The target is an AsnC family transcriptional regulator from Lentisphaerota, possibly just one domain of it. The site takes in a helix rich in charged residues, the edge of a neighbouring strand, and nearby loops leading to a second helix. The binder is an antibody Fv.

Target sequence: MTTAIVLINVQRPKLKSVCEKVAEIQGISEVYTVAGEYDLVAMLKINDVTQMSKILTDRMSVIDGITHTRTLLALDVTAKKWTA

Starting design: VH: QVQLVQSGAEVKKPGASVKVSCKASGYTLDVGAIHWVRQAPGQGLEWMGTIFISDGDTNYAQKFQGRVSMTRDTSTSTVYMELSSLRYEDTAVYYCARSHQAKIHYADGSIDDGGYYWGQGTLVTVSS VL: QSVLTQPASVSGSPGQSITISCTGTSSDIGGFDYVSWYQQHPGKAPKLMIYEVSKRPSGVSSRFSGSKSGNTASLTISGLQAEDEADYYCFSYDDSGDGVFGGGTKLTVL

Backbone model:
């Protein structure tokens, strides 16, 4: 399994609708609303790179309100589980 | 208590239309997706389509294109499914369901995990 | 349109483990980690038991587990109990975004 980190910019009035549509895409596990250069960060879990391309071109890029995306392919992860 | 409450059973003639309502109770329905699923007597579940609440956009199963219309009214936290040109095979229980696969993390620290709620179902009977 | 194939029925005795299969294609089950499993008792709405292949919603017993290999997803129920007797449906999206249910499996507890 590979994780792609998708950085998404949206038209301001479309943020809510883009967020809800991205969250329904197969393979998206989490969506973050963020501050800074981008508006959303989506975590895409895929079995291989061809599935990543299919999701990005066929499902995500067609969402009305997305102005720009940038995809970072994760090579490794170091993580700590936080417990409340 | 979060729940989806659907309108009551209906009996319709072939060629008529039916409009089923699905009202969110215990939370405000302003974002996310609602799915409509039907089940003919003795049969399995059949996905009909999805409505996105924020902008009212829809994705319909190809089988129902041209006959189904899904709408929402955020002021009443209610979604609607209308099926036109009813046939005998449209006799089924119609469910609305809130299902949302990805967690959405908001900047204020809140999380929308969508919940996993089904309405109680609405029986629509098509008979002459 | 994608088809998800499930056995029509499975059975087991109390305390046993059983597995229900759901077979699709590389366009749905095989392509994405996005399989859900629903339990439906007679006259009731379906209840989500598993999402994203193997994740359990809050309140679902750890006796229910999910997995996938290739184009086949599996729901496993360990420590089978009488109340597990129900219909079970797998669900996924195809690569055009249309939702697809499997045909359903009737679980009988003997």
């Amino acid at each position: 399994m590979t994780t792609a980190i998708v950085l998404i910019n949206v038209q301001r009035p479309k943020l809510k609708s883009v967020c809800e549509k991205v969250a329904e895409i197969q393979g998206i596990s989490e969506v973050y609303t963020v501050a800074g250069e981008y508006d959303l960060v989506a975590m895409l879990k895929i079995n291989d790179v061809t599935q990543m391309s299919k999701i990005l071109t066929d499902r995500m890029s067609v969402i009305d309100g997305i102005t720009h995306t940038r995809t970072l392919l994760a090579l490794d992860v170091t993580a700590k589980k936080w417990t409340a | 208590q979060v729940q989806l409450v659907q309108s009551g059973a209906e009996v319709k003639k072939p060629g008529a239309s039916v409009k089923v309502s699905c009202k969110a109770s215990g939370y405000t329905l302003d974002v996310g997706a609602i799915h409509w699923v039907r089940q003919a007597p003795g049969q399995g579940l059949e996905w009909m389509g999805t409505i996105f609440i924020s902008d009212g956009d829809t994705n319909y199963a190809q089988k129902f294109q041209g006959r189904v219309s899904m709408t929402r009214d955020t002021s009443t936290s209610t979604v609607y499914m209308e099926l036109s040109s009813l046939r005998y095979e449209d006799t089924a229980v119609y469910y609305c369901a809130r299902s949302h696969q990805a967690k959405i993390h908001y900047a204020d620290g809140s999380i929308d995990d969508g919940g996993y709620y089904w309405g109680q179902g609405t029986l629509v009977t098509v008979s002459s | 349109q994608s088809v998800l194939t499930q056995p029509a029925s499975v059975s087991g005795s109390p305390g046993q483990s059983i597995t229900i299969s759901c077979t699709g294609t590389s366009s749905d089950i095989g392509g994405f980690d996005y399989v859900s499993w629903y339990q439906q008792h007679p006259g009731k709405a379906p209840k989500l038991m598993i999402y994203e292949v193997s994740k359990r919603p809050s309140g679902v017993s750890s006796r229910f587990s999910g997995s996938k290999s290739g184009n086949t997803a599996s729901l496993t129920i360990s420590g089978l109990q009488a109340e597990d007797e129900a219909d079970y449906y797998c669900f996924s999206y195809d690569d055009s975004g249309d939702g697809v249910f499997g045909g359903g499996t009737k679980l009988t507890v003997l």

The prefixes H: and L: mark the antibody's heavy and light chains, and unprefixed residues belong to the target. Numbering runs sequentially along each chain, without an antibody numbering scheme. All structures and outcomes here are computed, and none has been tested by experiment.

At the start, CDR-H1 and CDR-H2 face the helix from Lys16 to Glu24, CDR-H3 runs along Ser29 to Thr33, and the light chain meets Met1, Gln26, Lys54 and Ile55. Each variant is built from, and compared with, the best design so far.

## Variant 1: H:Phe52

The first swap is H:phenylalanine 52 to tyrosine, in CDR-H2, where the ring rests against Glu20, Lys21 and Glu24. It is predicted to be harmless but no help, and is set aside. Tyrosine covers the same three residues, so its hydroxyl apparently adds little.

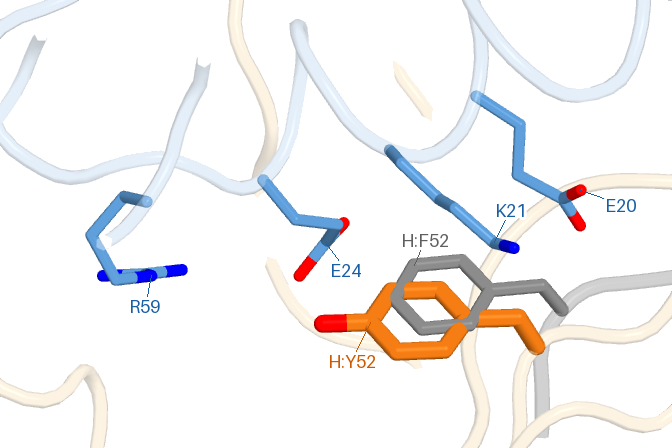
H:Phe52 to tyrosine beside Glu20, Lys21, Glu24 and Arg59, with the old side chain gray, the new one orange and target residues blue. Dashes in these pictures mark polar contacts in a single prediction; the text follows the consensus of the predictions, so the two can differ.

## Variant 2: H:Asp55

Also in CDR-H2, H:aspartate 55 goes to valine. The aspartate touches Ser17 and forms a salt bridge with Lys21, though it lies near the like-charged Glu20. The modelled interface deteriorates sharply, and the antibody cannot be placed reliably. Losing the salt bridge probably outweighs any relief from repulsion.

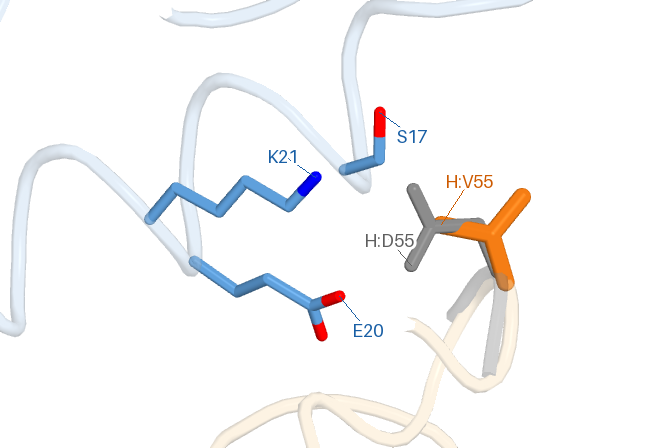
H:Asp55 to valine, with Ser17, Glu20 and Lys21.

## Variant 3: H:Val31 and H:Gln101

Two swaps come together: H:valine 31 to serine in CDR-H1 and H:glutamine 101 to arginine in CDR-H3. The valine leans on Lys16, while the glutamine only grazes Ala23 and Glu24.

The pair is superior by the score, and both are carried forward. H:Arg101 settles against Ala23 and Glu24, H:Ser31 makes only faint contact, and the H:Asp30 backbone gains a hydrogen bond to Lys16. H:His35 loses its bond to Glu24, and H:Phe52 its contact with Glu20. A long, positive side chain plausibly suits this acidic patch, but neither swap can be credited alone.

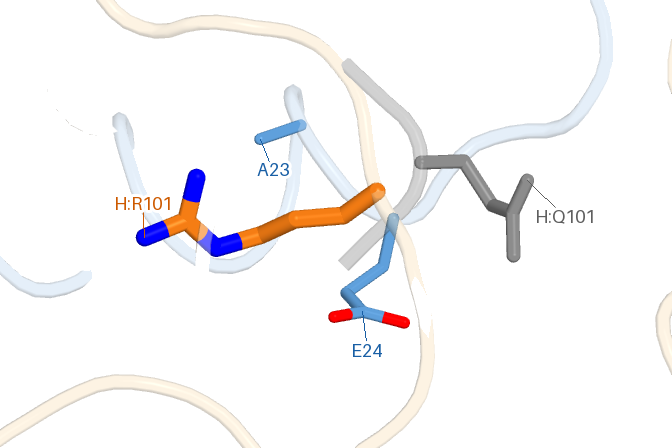
H:Gln101 to arginine, with Ala23 and Glu24.

## Variant 4: H:Gly32

In CDR-H1, H:glycine 32 to lysine alters a residue whose backbone hydrogen-bonds to Glu20. The swap is predicted to be helpful and is kept. The lysine itself hardly reaches Glu20, but the H:Ala33 backbone takes over that bond. H:His35 and H:Phe52 recover their lost contacts, while H:Asp30 gives up its new one. The benefit may come from a reseated loop or from added positive charge near the glutamates.

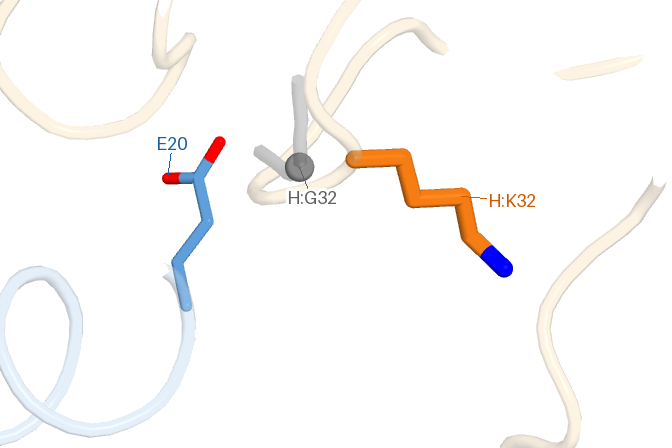
H:Gly32 to lysine, with Glu20.

## Variant 5: L:Gly97

Next is L:glycine 97 to arginine, at a CDR-L3 position that just brushes Arg59. The result is inferior by the score and is dropped. The new arginine lies against Arg59, and bringing two positive groups together likely costs more than the contact earns.

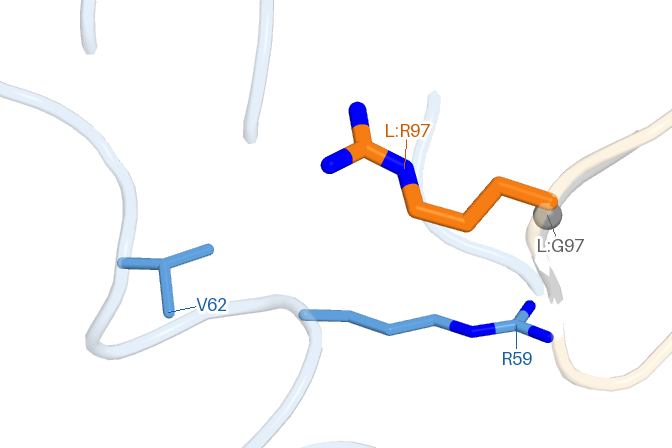
L:Gly97 to arginine, with Arg59 and Val62.

## Variant 6: H:Ala102

H:alanine 102 to proline changes a CDR-H3 residue nestled among Ala23, Ile28, Ser29 and Glu30, with a backbone hydrogen bond to Ala23. The modelled interface deteriorates, so alanine stays. Proline keeps only Ile28 and Ser29, and H:Lys103 loses its backbone bond to Ser29, although H:Ser99 gains a bond to Glu24. Proline's ring is bulkier and leaves no amide hydrogen, which probably spoils a close backbone fit.

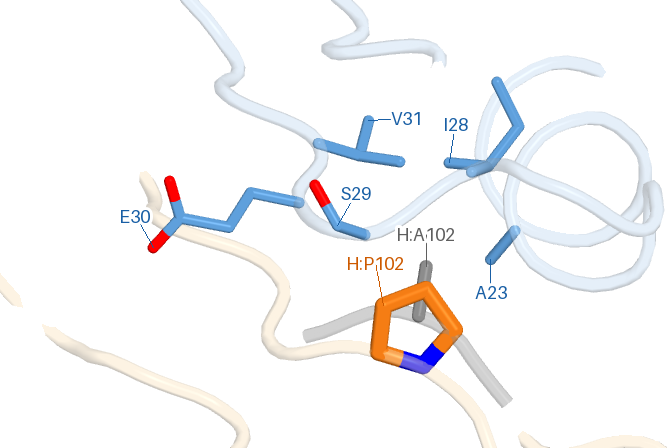
H:Ala102 to proline, with Ala23 and Ile28 through Val31.

## Variant 7: H:Phe52

H:phenylalanine 52 to glutamate replaces the ring lying over Glu20, Lys21 and Glu24. This is predicted to be very harmful, and no dependable complex emerges. Since tyrosine is tolerated, the likely trouble is trading an aromatic surface for a negative charge between two target glutamates.

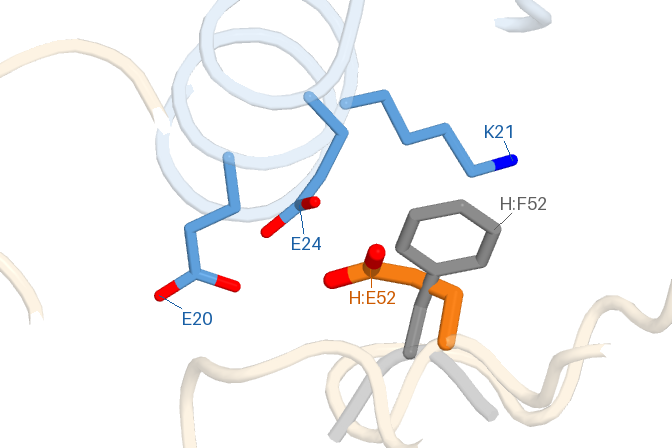
H:Phe52 to glutamate, with Glu20, Lys21 and Glu24.

## Variant 8: L:Tyr93

In CDR-L3, L:tyrosine 93 goes to tryptophan. The tyrosine rests on Gln26 and also makes a backbone hydrogen bond with it. The modelled interface improves, and this becomes the best design so far.

Tryptophan keeps the contact with Gln26 but not the bond. In the heavy chain, H:Arg98 forms a salt bridge with Glu24 as H:His35 lets go of it, and H:Ser31 closes on Glu20. The larger ring may act indirectly, by adjusting how the two chains sit on the target.

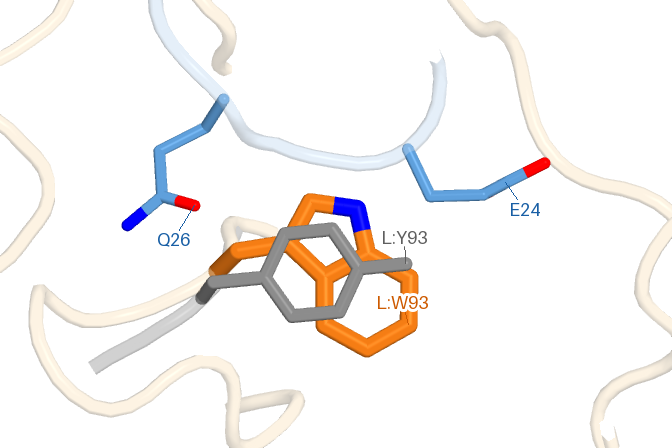
L:Tyr93 to tryptophan, with Glu24 and Gln26.

## Variant 9: H:Ser54 and L:Gly31

This variant combines H:serine 54 to aspartate in CDR-H2 with L:glycine 31 to aspartate in CDR-L1. The serine touches Lys16 and Ser17 and bonds to Glu20 through both backbone and side chain. The glycine shares a backbone hydrogen bond with Asn47.

Together they are far inferior by the score. H:Asp54 loses the serine's contacts and sits near Glu20, which H:Ile53 also releases. L:Asp31 keeps its bond but lies near Asp48. Each faces a like charge, so either or both could be responsible.

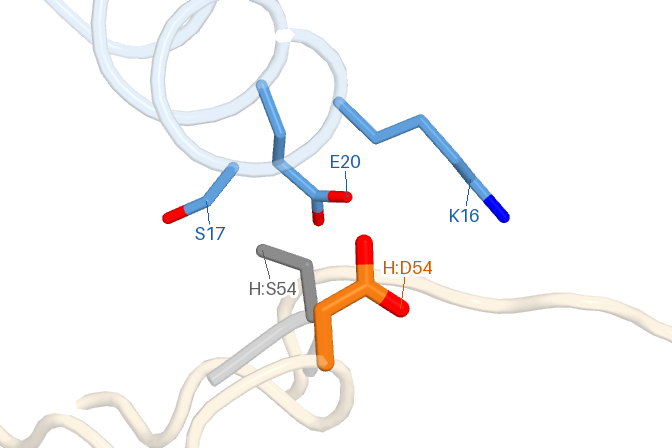
H:Ser54 to aspartate, with Lys16, Ser17 and Glu20.

## Variant 10: H:Ala107

H:alanine 107 to glutamine concerns a CDR-H3 residue whose backbone bonds to Thr33. The modelled interface is about as good as before, and the swap is not adopted. Glutamine retains that bond, touches Val34 and bonds to its backbone. The cost of fixing a flexible side chain in place may cancel these gains.

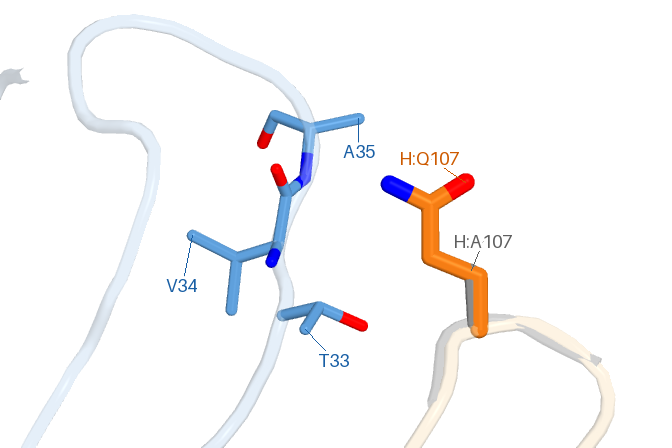
H:Ala107 to glutamine, with Thr33, Val34 and Ala35.

## Variant 11: H:Arg98

At the base of CDR-H3, H:arginine 98 to histidine changes the residue salt-bridged to Glu24. The prediction is that this is strongly harmful. Histidine finds no lasting target contact and H:Ser31 leaves Glu20, though H:His35 bonds to Glu24 again. Shorter and mostly neutral, histidine seems to lack both the reach and the charge required.

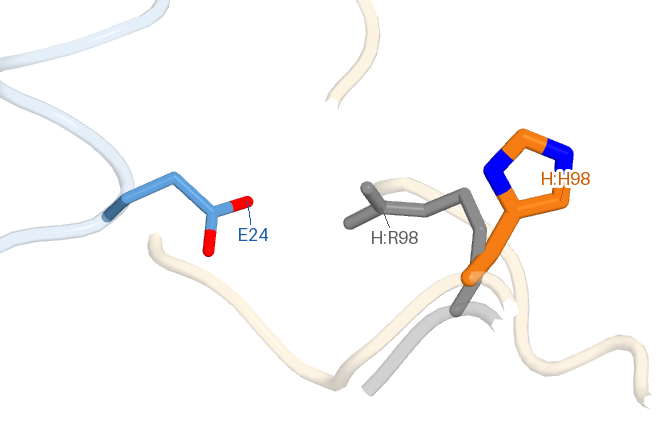
H:Arg98 to histidine, with Glu24.

## Variant 12: H:Tyr106

H:tyrosine 106 to proline replaces a CDR-H3 ring that lies against Thr33. The modelled interface deteriorates greatly. Proline scarcely meets Thr33, and H:His105 loses a backbone bond to that residue. The salt bridges of H:Asp30 to Lys16 and H:Arg98 to Glu24 also vanish, although H:Arg101 pairs with Glu24. The ring probably helps seat the loop along the strand.

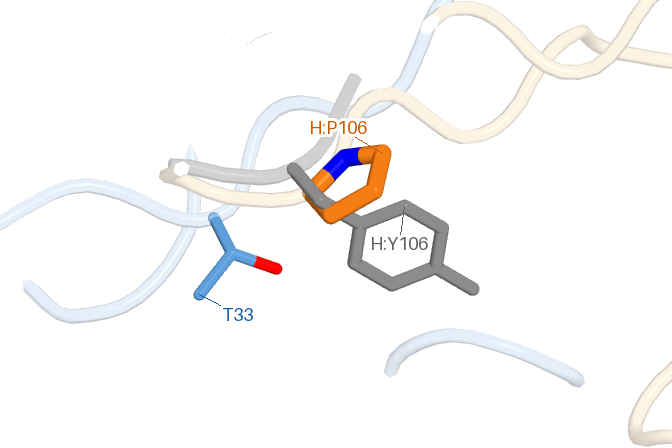
H:Tyr106 to proline, with Thr33.

## Variant 13: H:Ile53 and H:Tyr106

Here H:isoleucine 53 to aspartate, in CDR-H2, accompanies H:tyrosine 106 to threonine. The isoleucine's backbone bonds to Glu20, and the tyrosine covers Thr33. By the score, the combination is much inferior.

H:Asp53 keeps its bond, but H:Thr106 only skims Thr33. H:His105 and H:Ala107 lose backbone bonds there, and the H:Arg98 salt bridge breaks. The resemblance to the proline variant suggests that the missing ring matters, though the added acid near Glu20 may contribute.

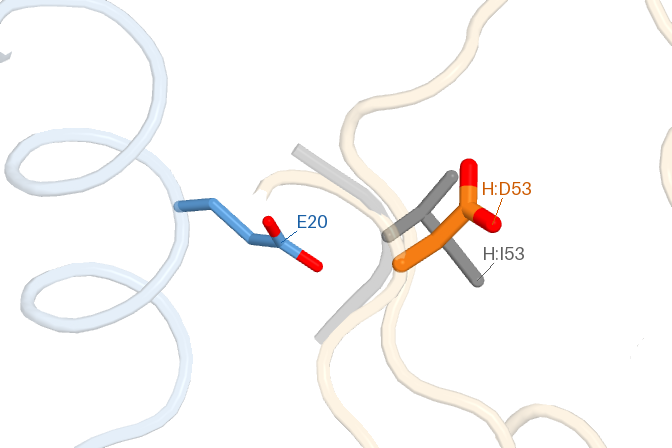
H:Ile53 to aspartate, with Glu20.

## Variant 14: H:Ala102 and L:Ser26

The swaps are H:alanine 102 to glutamine and, in CDR-L1, L:serine 26 to glutamine. The alanine fits between Ala23 and Ile28 to Glu30, while the serine's backbone bonds to Gln51. The pair is predicted to be very harmful.

L:Gln26 keeps its bond and adds one to Asp48. H:Gln102 bonds to the Ile28 backbone but loses Ala23 and Glu30. Links from H:Lys103 to Ser29, H:His105 to Glu30 and H:Arg98 to Glu24 also go. As with proline, crowding at H:102 is plausible, but the two swaps are not separated.

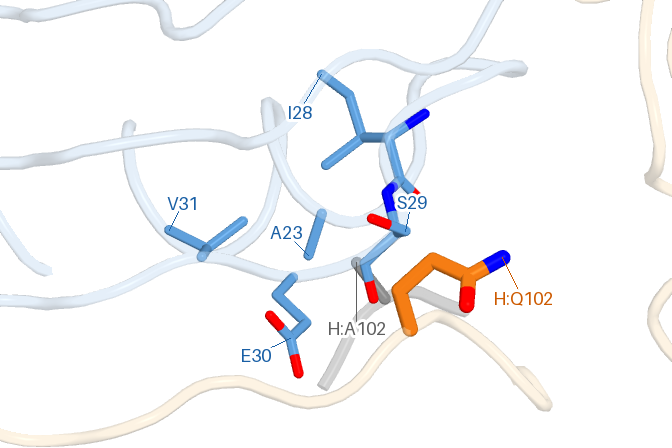
H:Ala102 to glutamine, with Ala23 and Ile28 through Val31.

## Variant 15: L:Gly31

L:glycine 31 to arginine adds a long side chain where the backbone pairs with Asn47. The modelled interface deteriorates severely. The arginine lies against the positive Lys54 and loses the Asn47 bond. L:Gly30 and L:Ser26 release Asn47 and Gln51, respectively, and H:Arg98 leaves Glu24. Bulk and repulsion probably displace CDR-L1.

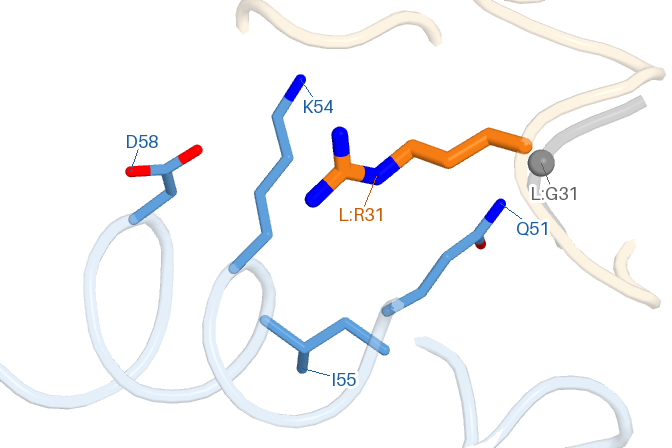
L:Gly31 to arginine, with the old binder laid onto the new pose beside Gln51, Lys54, Ile55 and Asp58.

## Variant 16: H:Asp55

H:aspartate 55 to glutamine takes the charge from a residue that touches Ser17 and pairs with Lys21. This variant proves far inferior by the score. Glutamine makes only glancing contacts, H:Asp57 no longer lies snugly against Lys21, and H:Arg101 replaces H:Arg98 as the partner of Glu24. With valine also faring badly, the negative charge appears to be what counts.

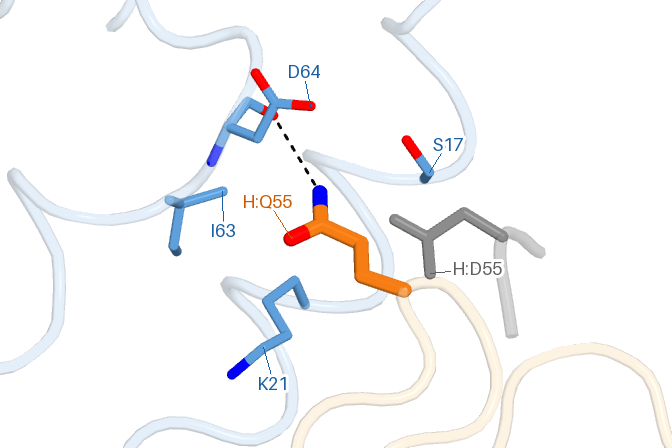
H:Asp55 to glutamine, with Ser17, Lys21, Ile63 and Asp64.

## Variant 17: L:Asp33

In CDR-L1, L:aspartate 33 goes to leucine. The aspartate touches Met1 and hydrogen-bonds to Asn47. The swap is predicted to be highly harmful. Leucine contacts Met1 and Lys45, but the Asn47 bond disappears, along with those from L:Gly30 and L:Gly31. Glu24 again passes from H:Arg98 to H:Arg101. The aspartate likely anchors a polar network that hydrophobic contact cannot replace.

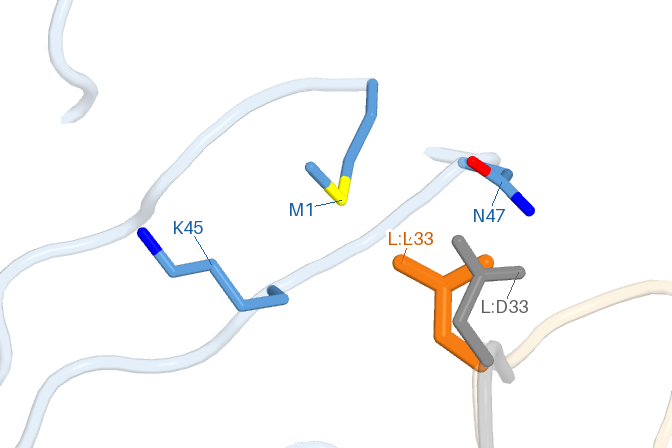
L:Asp33 to leucine, with Met1, Lys45 and Asn47.

The overall best is variant 8, which carries H:Ser31, H:Lys32, H:Arg101 and L:Trp93. It is far superior to the start by the score, and its interface is predicted with confidence.

Final design: VH: QVQLVQSGAEVKKPGASVKVSCKASGYTLDSKAIHWVRQAPGQGLEWMGTIFISDGDTNYAQKFQGRVSMTRDTSTSTVYMELSSLRYEDTAVYYCARSHRAKIHYADGSIDDGGYYWGQGTLVTVSS VL: QSVLTQPASVSGSPGQSITISCTGTSSDIGGFDYVSWYQQHPGKAPKLMIYEVSKRPSGVSSRFSGSKSGNTASLTISGLQAEDEADYYCFSWDDSGDGVFGGGTKLTVL

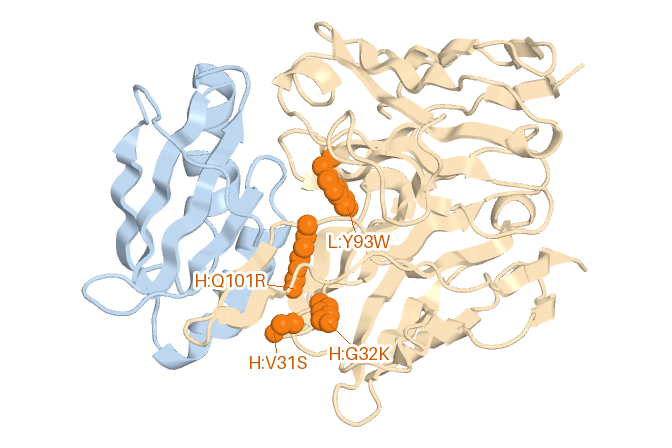
The whole final complex, with the target pale blue, the binder pale orange and side chains that differ from the start as orange spheres.

## What the predictions favor

Along the first helix, the predictions favor matched charges: acids at H:55 and H:57 for Lys21 and at H:30 for Lys16, and arginine at H:98 for Glu24. Lysine at H:32 helps, as does H:Arg101 together with H:Ser31. An aromatic ring suits H:52, and serine at H:54 supplies hydrogen bonds to Glu20.

Along the strand, they favor intact backbone pairing by CDR-H3, with a small alanine at H:102 and tyrosine at H:106. In the light chain, they favor tryptophan at L:93 against Gln26, and glycine at L:31 and aspartate at L:33 beside Asn47.

The changes to avoid are new acids near Glu20 and Glu24, arginines facing Lys54 or Arg59, and proline in the paired stretch of CDR-H3. An extra side-chain contact is seldom predicted to pay if it disturbs an existing salt bridge or backbone bond.